# Designing a minibinder against a HIRAN domain protein

The target is a HIRAN domain protein from Betaproteobacteria: MRSACSALALLAALAADVSCAQSLRLLAQRSPLAGAQFHQLHAVRPGLREGDTLTLEREPGNRHDRRAIRVLWRGHMLGYLPRAANFEAAAEMDAGQRLSARIGRLTDDPDPWRRVRIDVYVELAPAQ

Starting binder: QILEFSLDLTKLKQEGLKHPAFDVDLLHEKVAGFLKKLEDMVANNEGTQEEFRASLQKVIDDFEAEILGDFDEAALQ

Predicted structure:
Amino acid sequence: MRSACSALALLAALAADVSCAQSLRLLAQRSPLAGAQFHQLHAVRPGLREGDTLTLEREPGNRHDRRAIRVLWRGHMLGYLPRAANFEAAAEMDAGQRLSARIGRLTDDPDPWRRVRIDVYVELAPAQ
Amino acid sequence: QILEFSLDLTKLKQEGLKHPAFDVDLLHEKVAGFLKKLEDMVANNEGTQEEFRASLQKVIDDFEAEILGDFDEAALQ
């Protein structure tokens, strides 16, 4: 059984539907969630599942990190991408690239740094 | 259908930063060009999914090799 969504299984279906509808995403970054202990992670933890979509929101007005990127789940603030890991992601977002994110690993570790791994993708498909 | 590939851009940046001569701004420019090339390939693909996947893998592999070569060059300085 395939454990992840795989584009390989859909080749025949795509040929029958719309050939120009193919899309690409590049898994460009895996990073922990920074600052989780100071935001809503604890409050929403029972509803989180691995694979859930996360929203990334640039915060260029952040006086402490002009590359700051907020991480949200269904509108709830979970924390930030780490400063050490946000250089490329912030530059790509500021250049107009579409980024998406998902929970790649989810644990109940006492260390907040180990609770959530964020998988960040660059979306390289034409919008329909 | 969504095709998914992996290239750890954060790891590439972290490797580059180990070398004082490494040009991080140039890396940014090369990444932007690389992503543009991938985007154009998606927009213009007329082949089978298998042919497209192979072409994408080659472009991704070639880019990684180029950046690793840049690290080697920076390490000599």

All structures and binding outcomes here are predicted from computer models of the complex, not measured.

## The binder's helices and pairing strand

The first mutant, H28V+V31Q+A43F+Q49F, weakens the modelled interaction. In the binder's second helix, His28 originally rests against target Phe87 and hydrogen-bonds to Glu88, while Val31 grazes target Glu88 and Glu92. Binder Ala43 has no steady partner, and Gln49, in the third helix, only brushes target Gln22. Losing the histidine's contacts may matter, but the mutant cannot be placed reliably, and no single mutation can be blamed.

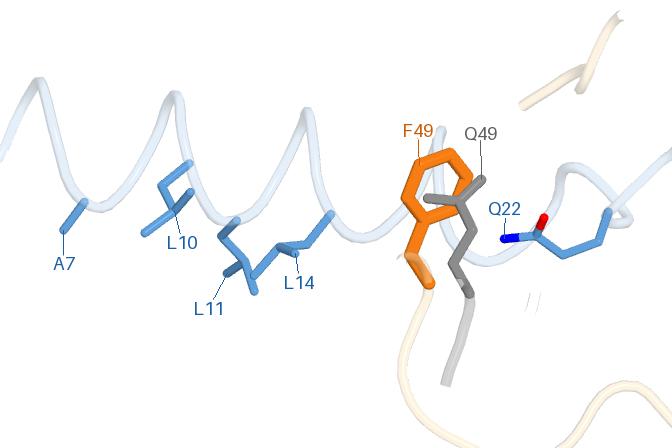
Q49F, with the old side chain gray, the new one orange, and target residues including Leu11, Leu14 and Gln22 blue. Throughout, dashed lines are the polar contacts of just the one model drawn; the description keeps to bonds found in a majority of the models.

I2Y leaves predicted affinity about the same. Ile2, on the binder's strand, lies against target Arg25. Tyrosine keeps that contact and reaches target Ser23, but binder Gln1 loses its backbone hydrogen bond to that serine, so the changes may offset each other.

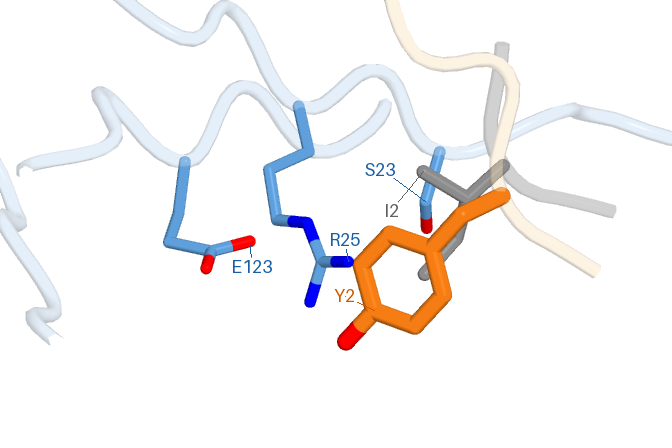
I2Y beside target Ser23, Arg25 and Glu123.

With E4R, predicted affinity falls. The strand's Glu4 forms a salt bridge with target Arg25 and touches Tyr121. Arginine would put a positive charge beside another, so repulsion is a reasonable inference, although the mutant's own contacts are uncertain.

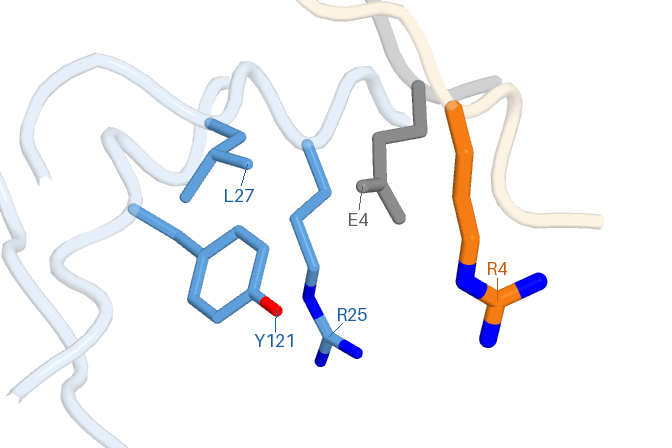
E4R with target Arg25, Leu27 and Tyr121.

E50A makes little difference to the modelled interaction. Neither glutamate nor alanine at this third-helix position holds a steady contact with the target, which probably explains the tolerance.

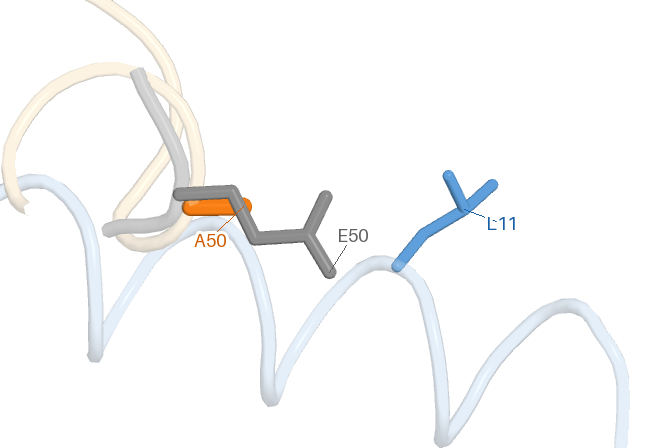
E50A shown with target Leu11.

## The loops flanking the strand

Q1E+L7K gives a predicted loss against the starting binder, still the best design so far. Binder Gln1 and Leu7 bracket the strand, making backbone hydrogen bonds to target Ser23 and Leu27, respectively. New charges might disturb this pairing, but the model offers no dependable arrangement in which to check.

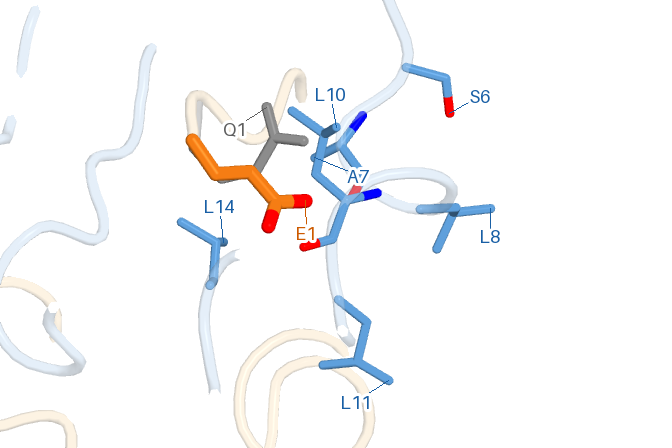
Q1E, overlaid on the earlier design's pose, near target Ser6, Ala7 and Leu10.

Predicted affinity holds steady with Q1N. The shorter amide preserves the backbone bond to target Ser23, an interaction that does not directly involve the side chain.

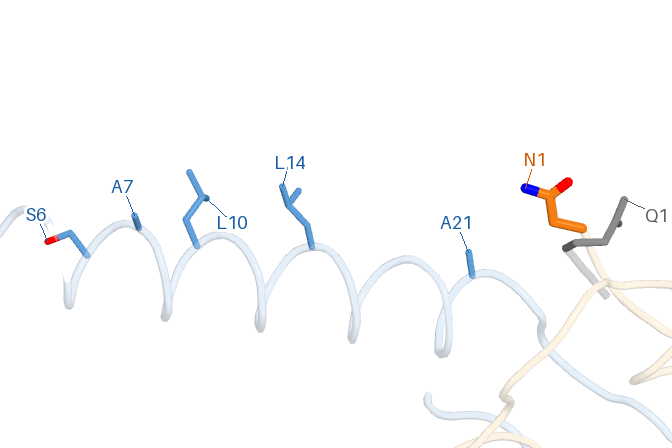
Q1N with target Ser6, Leu10 and Ala21.

The modelled interaction gets weaker with L7F+K13M+V31L+R53L. Of the original binder residues, Leu7 bonds to the backbone of target Leu27, Lys13 in the first helix skims Ala84 and Phe87, Val31 makes only glancing contact, and Arg53 in the third helix has no stable partner. The mutant's placement is uncertain. Position 7 is again a suspect, but it has not been changed alone.

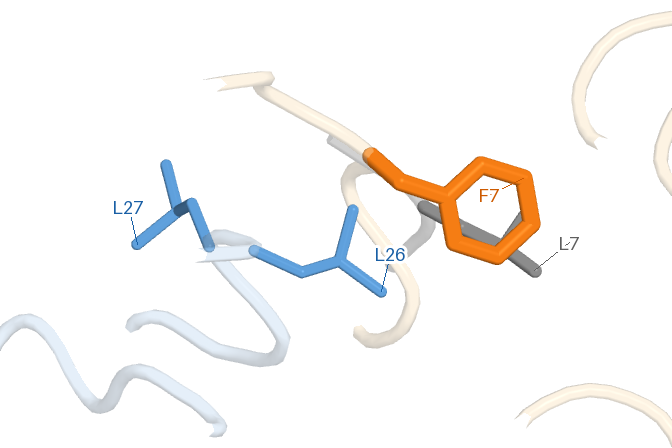
L7F next to target Leu26 and Leu27.

Q1F lowers predicted affinity. Glutamine and asparagine both support the backbone bond to target Ser23, whereas phenylalanine leaves the binder without a well-defined position. A bulky, nonpolar ring seems a poor fit at this terminus.

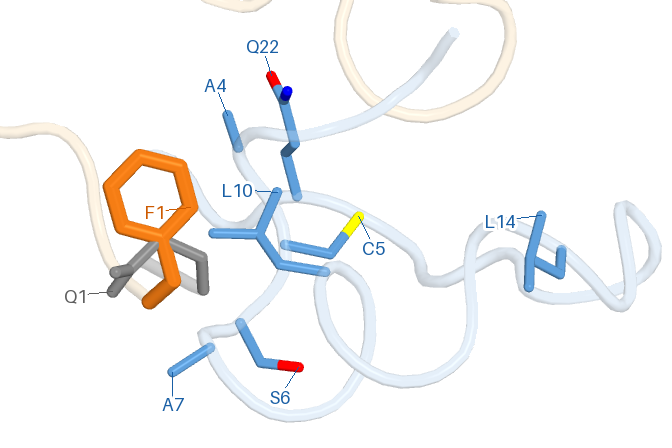
Q1F with target Ala7, Leu10 and Gln22.

## The end of the second helix and the neighbouring strand

V42L produces a large predicted gain and becomes the best design so far. Binder Val42 touches only target Leu24. The longer leucine also reaches Gln22, Ser23, Leu124, Ala125 and Pro126, bridging two segments of the target. Nearby, binder Glu39 gains a backbone hydrogen bond with target Ala127, and binder Ala43 meets Pro126. Fuller burial of this largely nonpolar patch is the likely benefit.

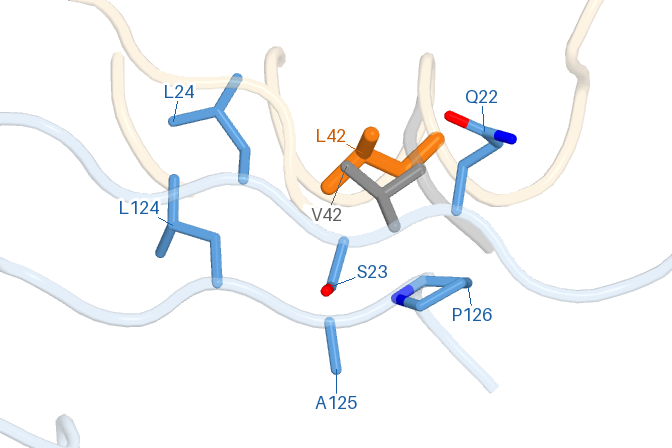
V42L among target Gln22, Leu24, Leu124 and Pro126.

Against this new baseline, predicted affinity falls sharply with E4D+D8A+K13H+L42M. The mutations shorten the acid paired with target Arg25, remove a loop aspartate lying lightly against target Leu27 to Gln29, replace a lysine touching target Phe87, and put flexible methionine at position 42. Several contacts could suffer together, and no reliable complex emerges to tell them apart.

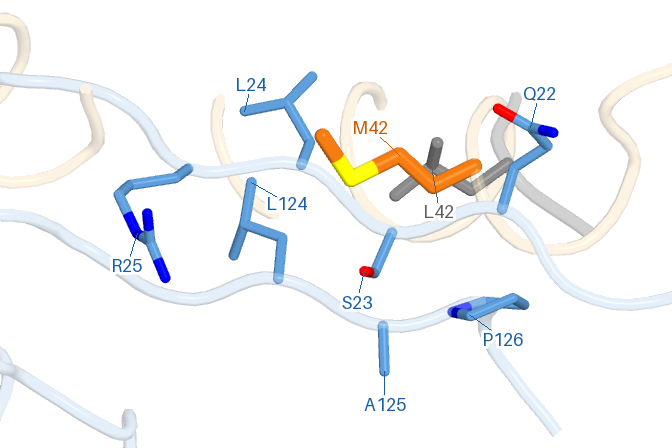
L42M, overlaid on the earlier design's pose, with target Leu24, Leu124 and Pro126.

L3D+L42E brings a large predicted loss. Binder Leu3 pairs through its backbone with target Ser23 and Arg25, and aspartate generally suits strands poorly. Glutamate at 42 would bring charge against target Leu24 and Leu124. Either could explain why the binder no longer settles into a clear position.

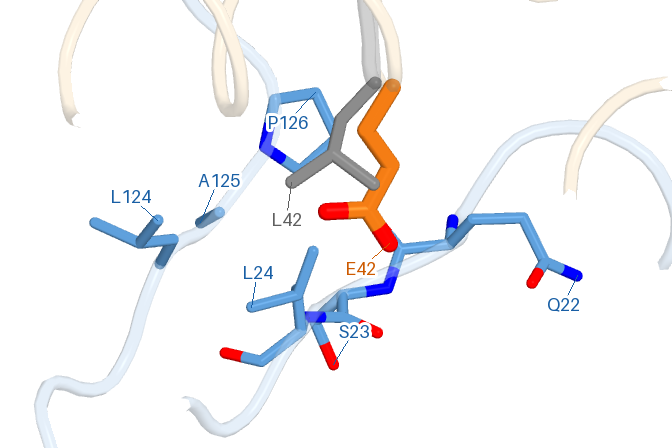
L42E, overlaid on the earlier design's pose, near target Leu24 and Leu124.

Q1S leaves the modelled interaction essentially unchanged. Serine keeps the backbone bond to target Ser23 and adds a hydrogen bond to Gln22, while binder Glu4 loses its salt bridge to target Arg25. That bridge may therefore be replaceable, even though reversing the charge is costly.

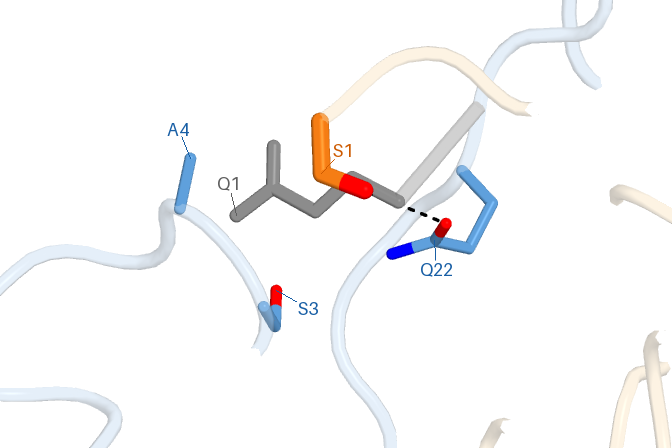
Q1S with target Ser3, Ala4 and Gln22.

For F5I+L7W+L42F+Q49N, the modelled interaction gets much weaker. Binder Phe42 reaches the same residues as leucine, Trp7 meets target Leu26, and Asn49 hydrogen-bonds to target Gln22. Binder Ile5 still touches target Leu24, but the backbone bonds from positions 1, 5, 7 and 9 disappear. New side-chain contacts apparently cannot make up for disrupted strand pairing.

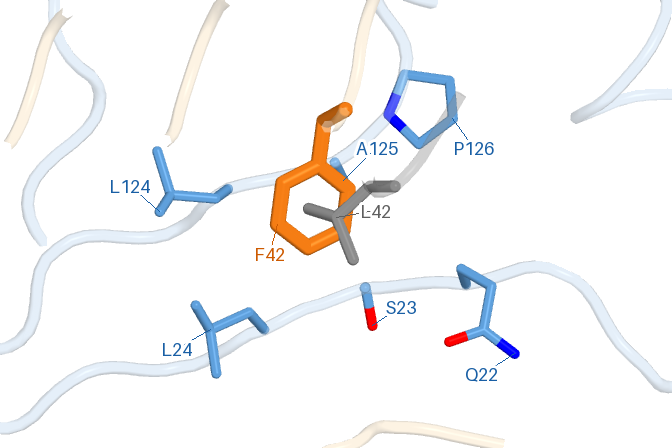
L42F among target Gln22, Leu24, Leu124 and Pro126.

F5V has no clear effect on predicted affinity, so V42L alone carries forward. Valine retains phenylalanine's contact with target Leu24 and its backbone bonds to Arg25 and Leu27, and also touches Leu26. An aromatic ring seems unnecessary here.

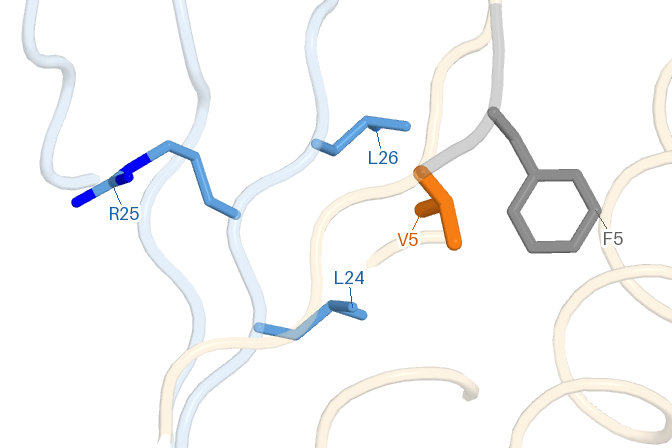
F5V against target Leu24, Arg25 and Leu26.

## The face toward the target's helices

Predicted affinity rises with H28L+E39R, making this the best design so far. Binder His28 at this stage contacts only target Phe87, while leucine covers Phe87, Glu88 and Ala91. At position 39, arginine gives up glutamate's contacts with target Ala127, stays against Leu124 and hydrogen-bonds to Gln97. Broader packing, positive charge near the acidic target helix, or both may contribute.

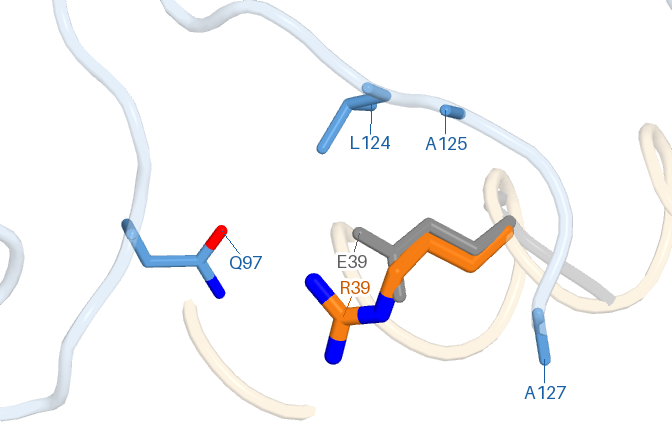
E39R with target Gln97, Leu124, Ala125 and Ala127.

L3T+L27F+L28H+L42V yields a further predicted gain and is carried forward. Binder Thr3, a good strand former, keeps the backbone bonds to target Ser23 and Arg25, hydrogen-bonds to Gln22 where leucine only touched it, and contacts Leu24. Binder Leu27 lay against target Phe87, whereas Phe27 merely grazes Glu88. Binder positions 28 and 42 revert to their starting residues and smaller footprints: histidine on target Phe87, valine on Leu24 and Leu124.

Meanwhile, binder Leu9 regains a backbone bond to target Ala28 that the preceding mutant lost. Better strand pairing may outweigh the reduced helix packing, but no mutation is isolated. Leucine at 42, so helpful earlier, is evidently dispensable in this combination.

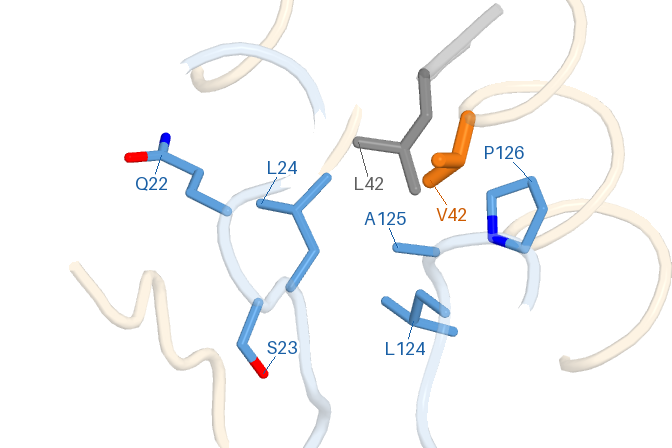
L42V with target Leu24, Leu124 and Pro126.

## The interface as a whole

The overall best design differs from the start by L3T+L27F+E39R and has much higher predicted affinity. In its confidently modelled interface, binder Arg39 forms a salt bridge with target Glu92, and binder Lys13 forms one with Glu88.

Final binder: QITEFSLDLTKLKQEGLKHPAFDVDLFHEKVAGFLKKLRDMVANNEGTQEEFRASLQKVIDDFEAEILGDFDEAALQ

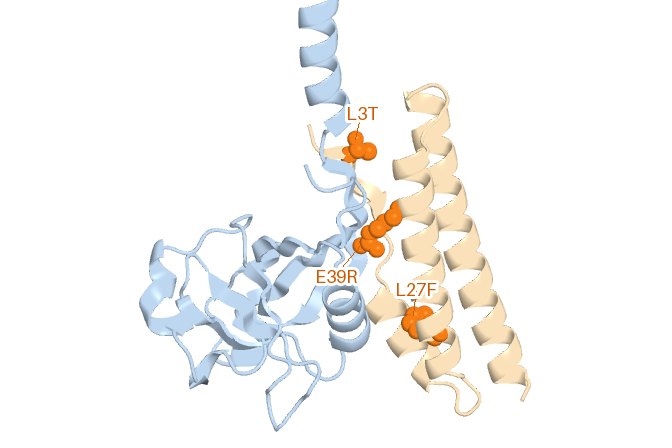
The final complex, with the target pale blue, the binder pale orange, and side chains that differ from the start as orange spheres.

The predictions favor a binder whose positions 1, 3, 5, 7 and 9 pair through the backbone with target Ser23 to Ala28. Position 1 accepts glutamine, asparagine or serine, position 3 suits threonine, position 4 prefers glutamate to arginine, and position 5 accepts hydrophobic phenylalanine or valine.

On the second helix, they favor nonpolar residues at 34, 35, 38 and 42 over target Leu24, Leu26, Val122 and Leu124. Leucine beats valine at 42 as a lone change, though valine serves in the best combination. Histidine or leucine at 28 can cover target Phe87, and arginine at 39 complements target Glu92 and Gln97.

The predictions argue against phenylalanine at 1, positive charge at 4 and, less certainly because the mutations came in groups, acids at 3 or 42 and charged or aromatic residues at 7. Above all, they disfavor added bulk that comes at the expense of backbone pairing.